# A nanobody against the Dclasvirinae head-to-tail adaptor

Target, the head-to-tail adaptor from Dclasvirinae (possibly one domain of it): MASEADVQLFKTHLSGVDGIWEDSKISDTIDALGSVSKAVRAYWSEVVNTTYLLTDVSESGSSRNATIIYRNAMEQLQRWDGIIKEEDAKQEAETVGTVRFNRISRNFSS

Starting nanobody, numbered sequentially along its chain: QVQLQESGGGLVQAGGSLRLSCAASGNTSSIDVMGWYRQAPGKEREFVAAINRSGLKVYADSVKGRFTISRDNAKNTVYLQMNSLKPEDTAVYYCASSRLDYWGQGTQVTVSS

This is the structural model for those sequences.
Amino acid sequence: MASEADVQLFKTHLSGVDGIWEDSKISDTIDALGSVSKAVRAYWSEVVNTTYLLTDVSESGSSRNATIIYRNAMEQLQRWDGIIKEEDAKQEAETVGTVRFNRISRNFSS
Amino acid sequence: QVQLQESGGGLVQAGGSLRLSCAASGNTSSIDVMGWYRQAPGKEREFVAAINRSGLKVYADSVKGRFTISRDNAKNTVYLQMNSLKPEDTAVYYCASSRLDYWGQGTQVTVSS
């Protein structure tokens, strides 16, 4: 279950962004995806989807601001993909503590 | 078919406020994103704000903090609350739906200094 601290961490990552989700949607998304970082990525995915349909306006100049918003949201997705990858690697290292012990005992040369 | 009708435009002094409405009718169940564009004389049409069905809001930088978009799904109506208006906001404001398949006829907003 998402905590108040998890919801506040989400909001901290989106500090300065107008129109973010209501607290209940933030909480539900964290519960569904299993981490605050994945919920933040899902937020930016929704921004991408909202602006995607605005980038190919029939008059190309008229969608410039929407294109900028879309590209920024895509950049945020890429950034949060990197953060999530890093977090997953940390979690993996914790779960292989037994393997690390075996490496130390057998291969003490690195 | 979807029909979009803007209302609420007019003349207002700089620093003033105005609230635009856009009512959608027809087969509105297919509309997810609704938004506002504007076009000043001699300029290209530019994005102002959009809102999706779940209430996520997106704004152009030029209007952040001054304009607020909102949506009443029961009435199929989107609103644009415009505060702290500047002469640069003078334009015809158009309501548009997702994929930009449907547009309103526009409503004139004139901000005098």

Every structure and binding outcome here was computed by a model, and none was measured.

## CDR3 and the target's Leu53 and Leu54

The first candidate changed the binder's Arg99 to Ile and Leu100 to Asp. These residues had rested on the target's Leu53 and Leu54, respectively. The pair was expected to reduce affinity, and no reliable complex emerged. Putting a carboxylate beside a leucine may have been costly. The starting design remained the incumbent.

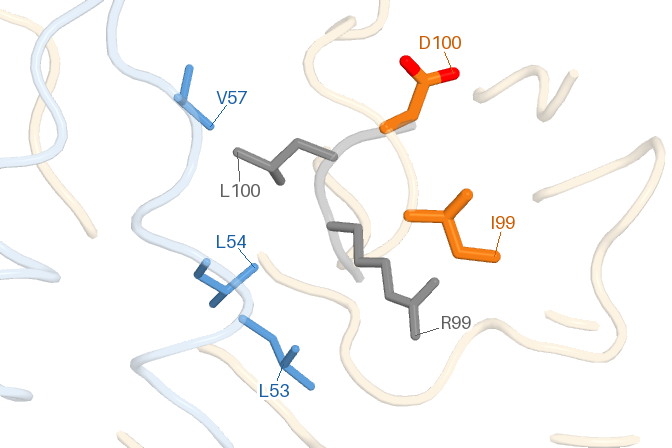
Arg99 to Ile and Leu100 to Asp near the target's Leu53, Leu54 and Val57, with old side chains gray, new ones orange and target residues blue. These views use one predicted model apiece and draw its polar contacts as dashes; the discussion ignores those that don't recur across predictions.

Next came Ala50 to Tyr in CDR2 and Leu100 to Trp. The alanine had grazed the target's Leu54, and the leucine had lain against it. The result was a large predicted loss, with no dependable pose. Two aromatic rings converging on one leucine may have overfilled the space.

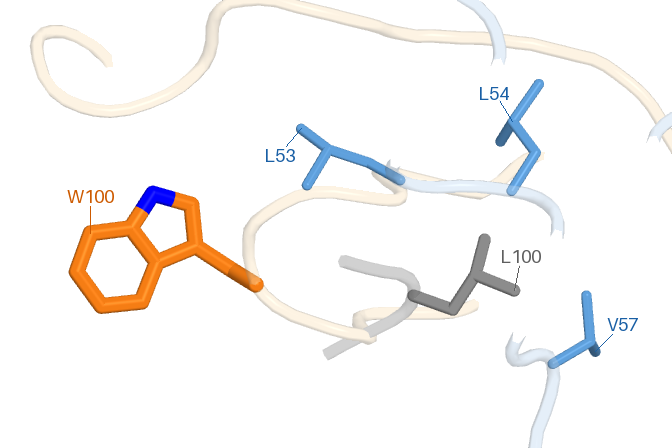
Leu100 to Trp, overlaid on the earlier pose, with the target's Leu53, Leu54 and Val57.

## CDR2 along the target's helix

One candidate combined Ser54 to Glu, Leu56 to Glu and Arg99 to Gly. Ser54 had hydrogen-bonded to the target's Glu46, Leu56 had covered its Tyr43, Glu46, Val47 and Thr50, and Arg99 had met its Leu53. Predicted affinity decreased sharply, and the binder's placement became uncertain. Both new carboxylates would probably be repelled by Glu46.

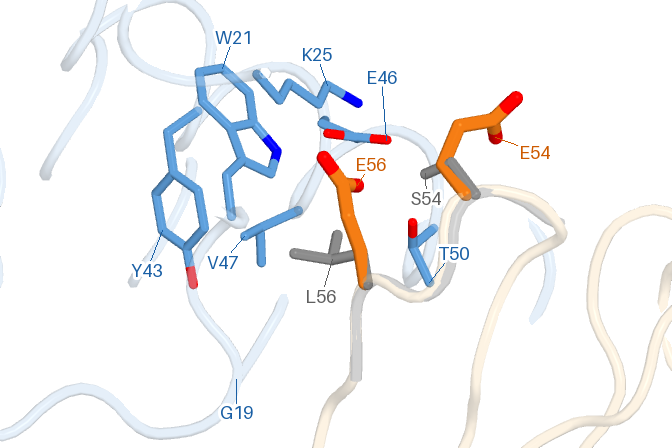
Leu56 to Glu and Ser54 to Glu, set on the earlier pose, near the target's Tyr43, Glu46, Val47 and Thr50.

Ser54 to Ala, Val58 to Arg and Arg99 to Thr followed. The serine had bonded to the target's Glu46, the valine had sat against its Thr51 and Ile69, and the arginine against its Leu53. The combination was predicted to be very damaging and gave no trustworthy structure. Alanine lacks the bonding hydroxyl, and a long, charged arginine seemed ill suited to the valine's largely nonpolar site.

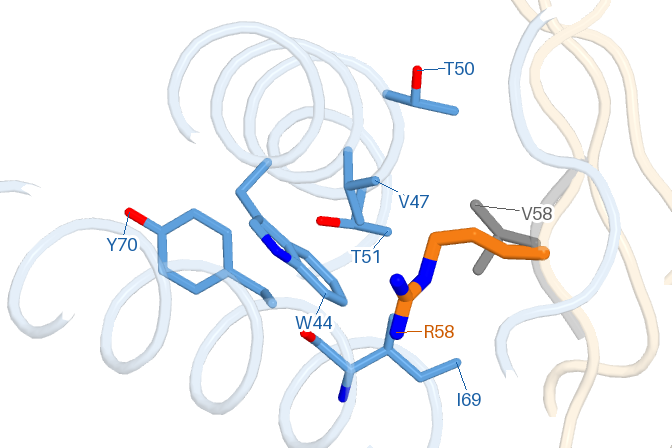
Val58 to Arg, superimposed on the earlier pose, among the target's Val47, Thr50, Thr51 and Ile69.

Another candidate changed Asn52 to His, Leu56 to Ile and Leu100 to Val. Asn52 had hydrogen-bonded to the target's Glu46 and Thr50, Leu56 had covered the patch around its Val47, and Leu100 had touched its Leu54. This design was predicted to bind more weakly, and its pose was unresolved. The leucine replacements were conservative, which cast suspicion on the histidine, whose ring may not reproduce the amide's bonds.

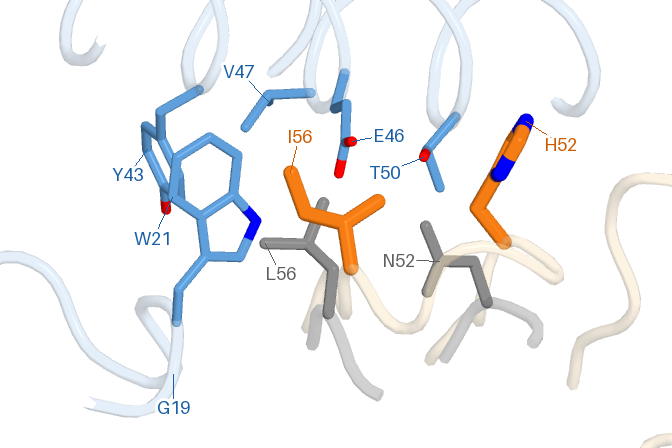
Leu56 to Ile and Asn52 to His beside the target's Tyr43, Glu46, Val47 and Thr50.

Ser29 to Phe in CDR1 came with Ser54 to Asn and Leu100 to Gly. Ser29 had made no lasting contact, Ser54 had bonded to the target's Glu46, and Leu100 had leaned on its Leu54. The set was predicted to be tolerated, with affinity about unchanged, and the incumbent stayed. Asn54 kept the bond to Glu46, while Phe29 and Gly100 made no persistent contact. Apparently another small donor could serve at binder position 54, and Leu100 was dispensable.

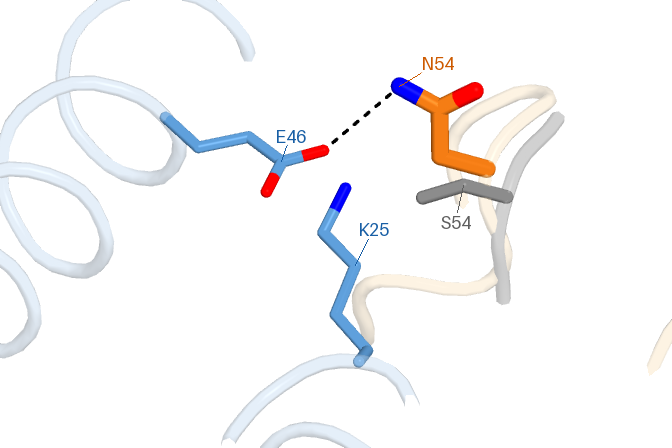
Ser54 to Asn with the target's Lys25 and Glu46.

The next changes were Leu56 to Gly, Val58 to Arg and Tyr59 to Phe. Leu56 had covered the target's Val47 patch, Val58 had met its Thr51 and Ile69, and Tyr59 had only brushed Ile69. They were expected to reduce affinity greatly, and the model could not settle on a pose. Stripping one hydrophobic side chain and replacing another with a charged one plausibly undid much of CDR2's packing.

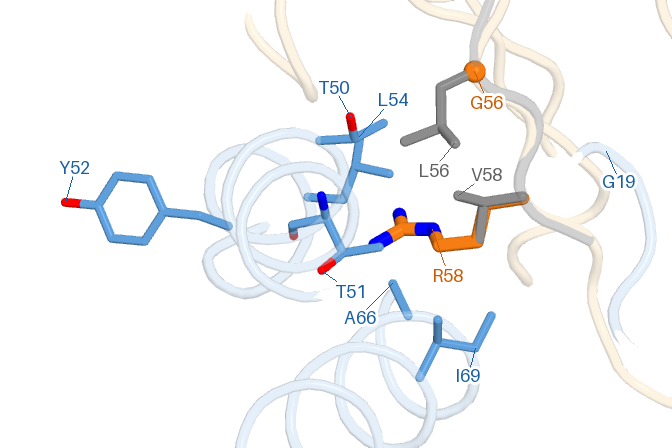
Val58 to Arg and Leu56 to Gly, placed on the earlier pose, near the target's Thr50, Thr51, Leu54 and Ile69.

Val33 to Lys, Asn52 to Asp and Lys57 to Arg were then combined. Val33 had rested on the target's Thr50, Asn52 had bonded to its Glu46 and Thr50, and Lys57 had skimmed its Asp18 and Gly19. Predicted affinity decreased, with no reliable geometry to inspect. Aspartate has asparagine's shape but lacks its donor group and would face a like charge on Glu46. The lysine may also have crowded Thr50.

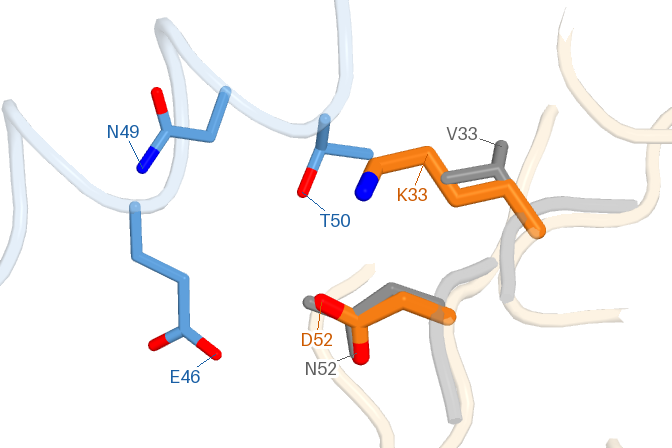
Val33 to Lys and Asn52 to Asp, overlaid on the earlier pose, with the target's Glu46, Asn49 and Thr50.

## The hydrophobic contacts of CDR2 and CDR3

A further candidate changed Leu56 to Val, Ser98 to Val and Arg99 to Gln. Leu56 had covered the target's Tyr43, Glu46, Val47 and Thr50. Ser98 had just reached the target's Leu53, on which Arg99 lay. The design was predicted to bind more tightly and became the incumbent.

Val56 kept the contacts with Tyr43, Glu46 and Val47 and traded Thr50 for the target's Trp21. Val98 settled against the target's Leu53 and Leu54, and Gln99 stayed on Leu53. The framework contacts shifted too. The binder's Phe47 left the target's Asn65, Ala66 and Ile69 for Ser62, which it touched and bonded through its backbone, and the binder's Glu44 hydrogen-bonded to the target's Ser60. Valine plausibly suited the two leucines better than serine had, though the changes were not tested separately.

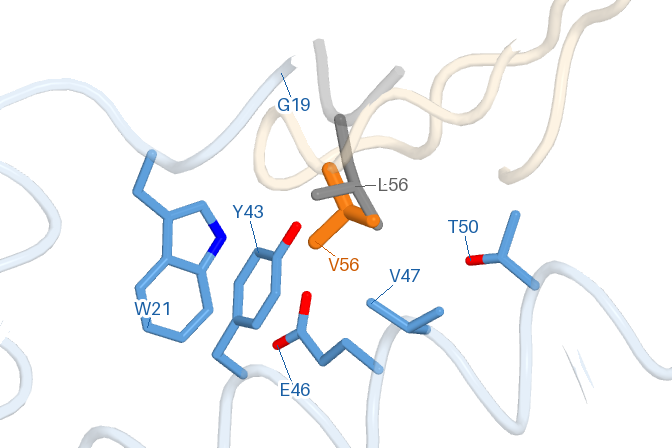
Leu56 to Val among the target's Trp21, Tyr43, Glu46, Val47 and Thr50.

## The CDR2 turn and the target's Glu46

On this incumbent, Asn52 to Gln was joined by Val56 to Leu and Tyr59 to Ala. Asn52 had bonded to the target's Glu46, Val56 had filled the patch between its Trp21 and Val47, and Tyr59 had lightly touched its Asp18, Gly19 and Ile69. A large predicted loss followed, and the pose was indeterminate. Leu56 had fitted the starting design, so the longer amide or the missing aromatic ring seemed a likelier cause.

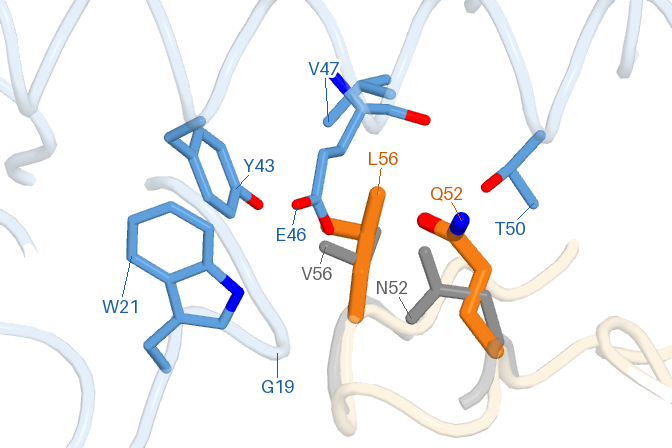
Val56 to Leu and Asn52 to Gln, set on the earlier pose, beside the target's Trp21, Tyr43, Glu46 and Val47.

Asn52 to Asp, Ser54 to Thr and Gly55 to Asn came next. The asparagine and serine had both bonded to the target's Glu46, and the glycine had grazed its Gly19 and Trp21. The candidate was predicted to bind much more weakly and could not be placed with confidence. As before, aspartate probably replaced a hydrogen bond with repulsion.

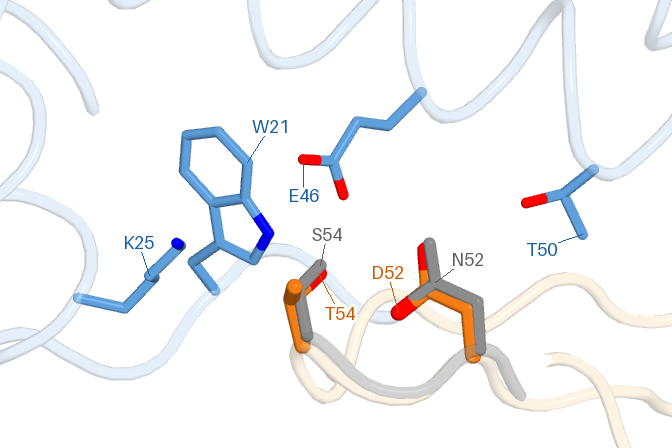
Asn52 to Asp and Ser54 to Thr, superimposed on the earlier pose, with the target's Trp21, Lys25, Glu46 and Thr50.

The same two hydrogen-bond partners of the target's Glu46 were then changed alone, Asn52 to Tyr and Ser54 to Leu. Predicted affinity fell steeply, and no credible complex formed. The bulkier side chains may have buried the carboxylate while leaving it without well-placed donors.

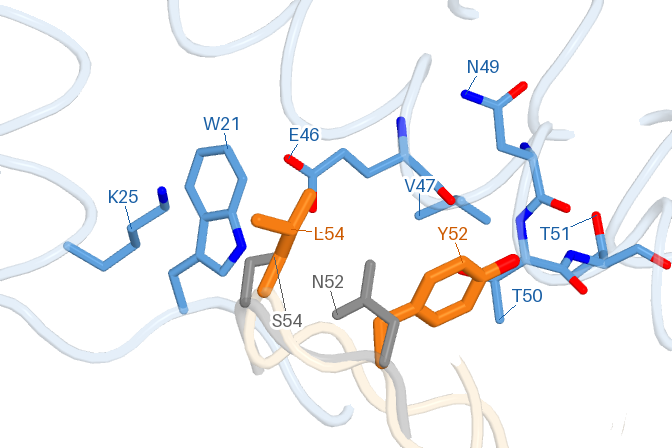
Asn52 to Tyr and Ser54 to Leu, placed on the earlier pose, around the target's Trp21, Glu46 and Thr50.

A related candidate carried Asn52 to Trp, Ser54 to Ile and Lys57 to Arg. The first two residues had bonded to the target's Glu46, and the lysine had lain on its Gly19. This set was predicted to be severely damaging, again without a usable pose. Large, mostly nonpolar groups seemed a poor match for Glu46, and the arginine's effect could not be separated from theirs.

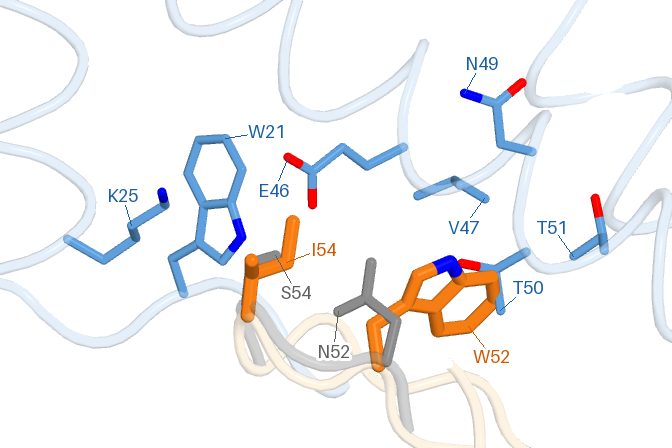
Ser54 to Ile and Asn52 to Trp, overlaid on the earlier pose, near the target's Trp21, Lys25, Glu46 and Thr50.

## The CDR2 strand and the edge of CDR3

Val58 to Ile was paired with Asp101 to Met. The valine had sat on the target's Thr51 and Ile69, while the aspartate had no regular contact. The pair was expected to enhance affinity, and both changes passed into the incumbent. Ile58 kept both contacts and also reached the target's Leu54. Met101 brushed the target's Val57, and the backbone of the binder's Ser54 gained a hydrogen bond to Trp21. Isoleucine's extra carbon may have filled spare room, and methionine may have been a better neighbor for Val57 than a charged group.

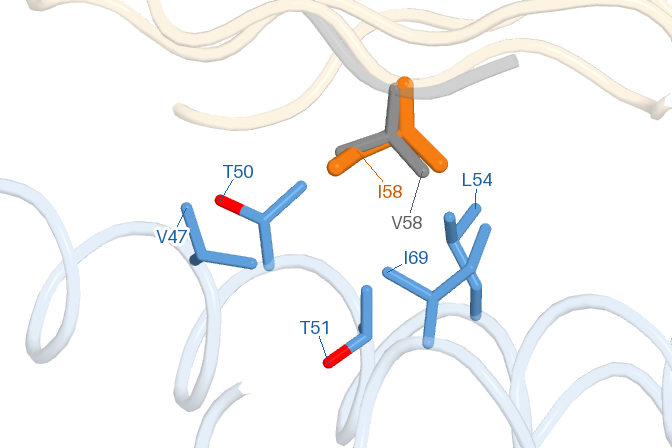
Val58 to Ile among the target's Val47, Thr50, Thr51, Leu54 and Ile69.

Gly55 to Leu, Tyr59 to Phe and Leu100 to His followed. Gly55 had skimmed the target's Gly19 and Trp21, Tyr59 had skimmed its Asn65 and Ile69, and Leu100 by now had no consistent contact. The outcome was a predicted gain, making this the incumbent.

Leu55 only grazed Trp21, Phe59 kept the tyrosine's light contacts, and His100 did not engage, so their own contacts did not explain the result. Nearby, the binder's Lys57 hydrogen-bonded to the backbone of Gly19 and Ile58 reached the target's Thr50. Ser54 pressed against Glu46 but lost its bond to Trp21. CDR2 may have seated itself a little differently.

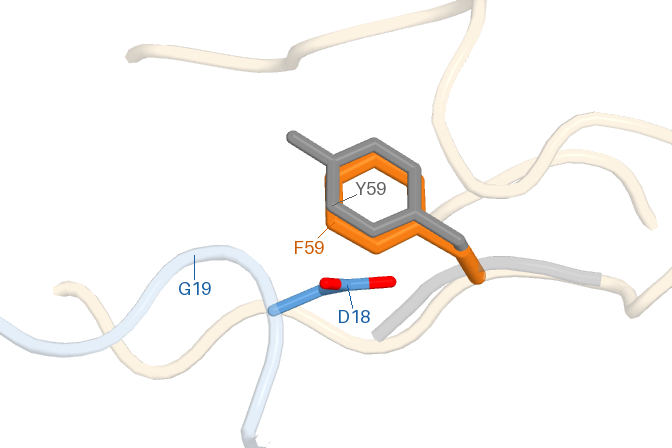
Tyr59 to Phe with the target's Asp18 and Gly19.

## Around the target's Thr50 and Leu53

The next candidate changed Asn52 to Pro, Val56 to Ala and Gln99 to Gly. Asn52 had bonded to the target's Glu46 and Thr50, Val56 had covered its Trp21, Tyr43, Glu46 and Val47, and Gln99 had lain on its Leu53. The changes were expected to reduce affinity heavily, and the pose was left in doubt. Proline cannot donate a hydrogen bond, and the two shortened side chains probably gave up packing.

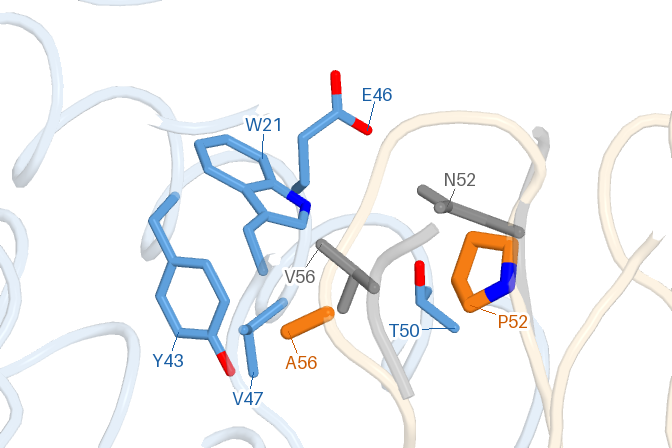
Val56 to Ala and Asn52 to Pro, set on the earlier pose, with the target's Trp21, Tyr43, Glu46, Val47 and Thr50.

Asn52 to Ser and Gln99 to Leu replaced, respectively, the partner of the target's Glu46 and Thr50 and the residue on its Leu53. The design was predicted to bind far more weakly. Ser52 made neither hydrogen bond and only brushed Thr50, and Leu99 scarcely met Leu53. The binder also lost Lys57's bond to Gly19 and Ile58's contact with Thr50. Serine may have been too short to bridge the asparagine's partners, loosening the rest of CDR2.

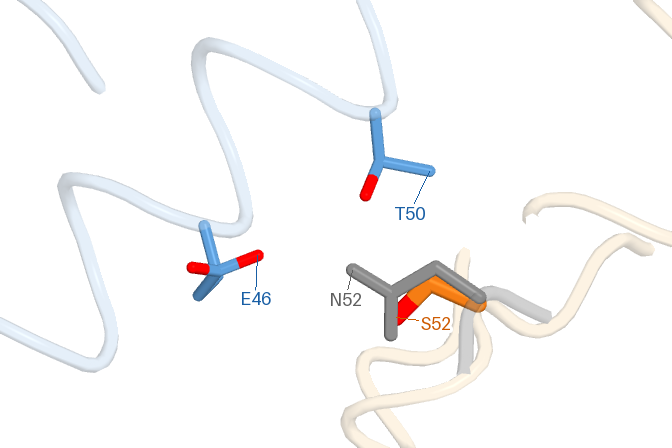
Asn52 to Ser beside the target's Glu46 and Thr50.

## The whole interface

The best design carried Leu55, Val56, Ile58, Phe59, Val98, Gln99, His100 and Met101. It was predicted to bind far more tightly than the start, with moderate confidence in its interface.

Its sequence: QVQLQESGGGLVQAGGSLRLSCAASGNTSSIDVMGWYRQAPGKEREFVAAINRSLVKIFADSVKGRFTISRDNAKNTVYLQMNSLKPEDTAVYYCASVQHMYWGQGTQVTVSS

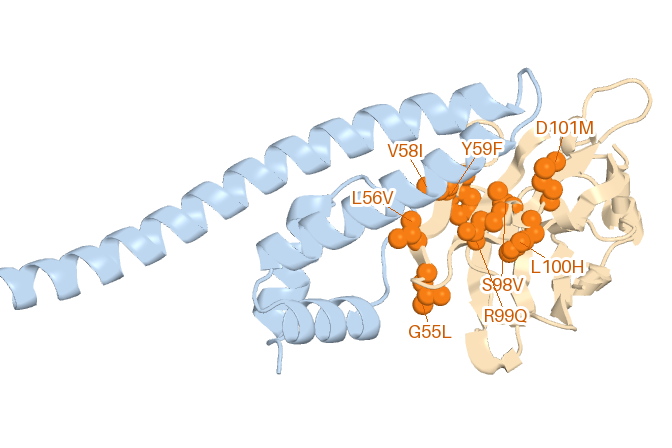
The final complex, with the target pale blue, the binder pale orange and side chains that differ from the start as orange spheres.

The predictions favored compact hydrogen-bond donors facing the target's Glu46. In the final model, the binder's Asn52 bridged Glu46 and Thr50, and every candidate that replaced it lost predicted affinity, though always alongside other changes. Ser54 supplied a second donor, for which asparagine could stand in. Its backbone bond to the target's Trp21 reappeared in this model, and the binder's Lys57 held the backbone of Gly19.

Around these bonds, the predictions favored modest hydrophobic side chains. The binder's Val56 covered the target's Trp21, Tyr43, Glu46 and Val47, and Ile58 spanned its Thr50, Thr51, Leu54 and Ile69. Val98, Gln99 and Met101 lined the target's Leu53, Leu54 and Val57. The binder's Val33 supported Thr50, and its Phe47 and Ala50 supported Leu54. Binder position 100 appeared to need no contact at all.

The predictions disfavored combinations that put acidic or bulky nonpolar residues against the target's Glu46, a charged or very small residue at binder position 56, arginine at 58, or large rings at 50 and 100 together.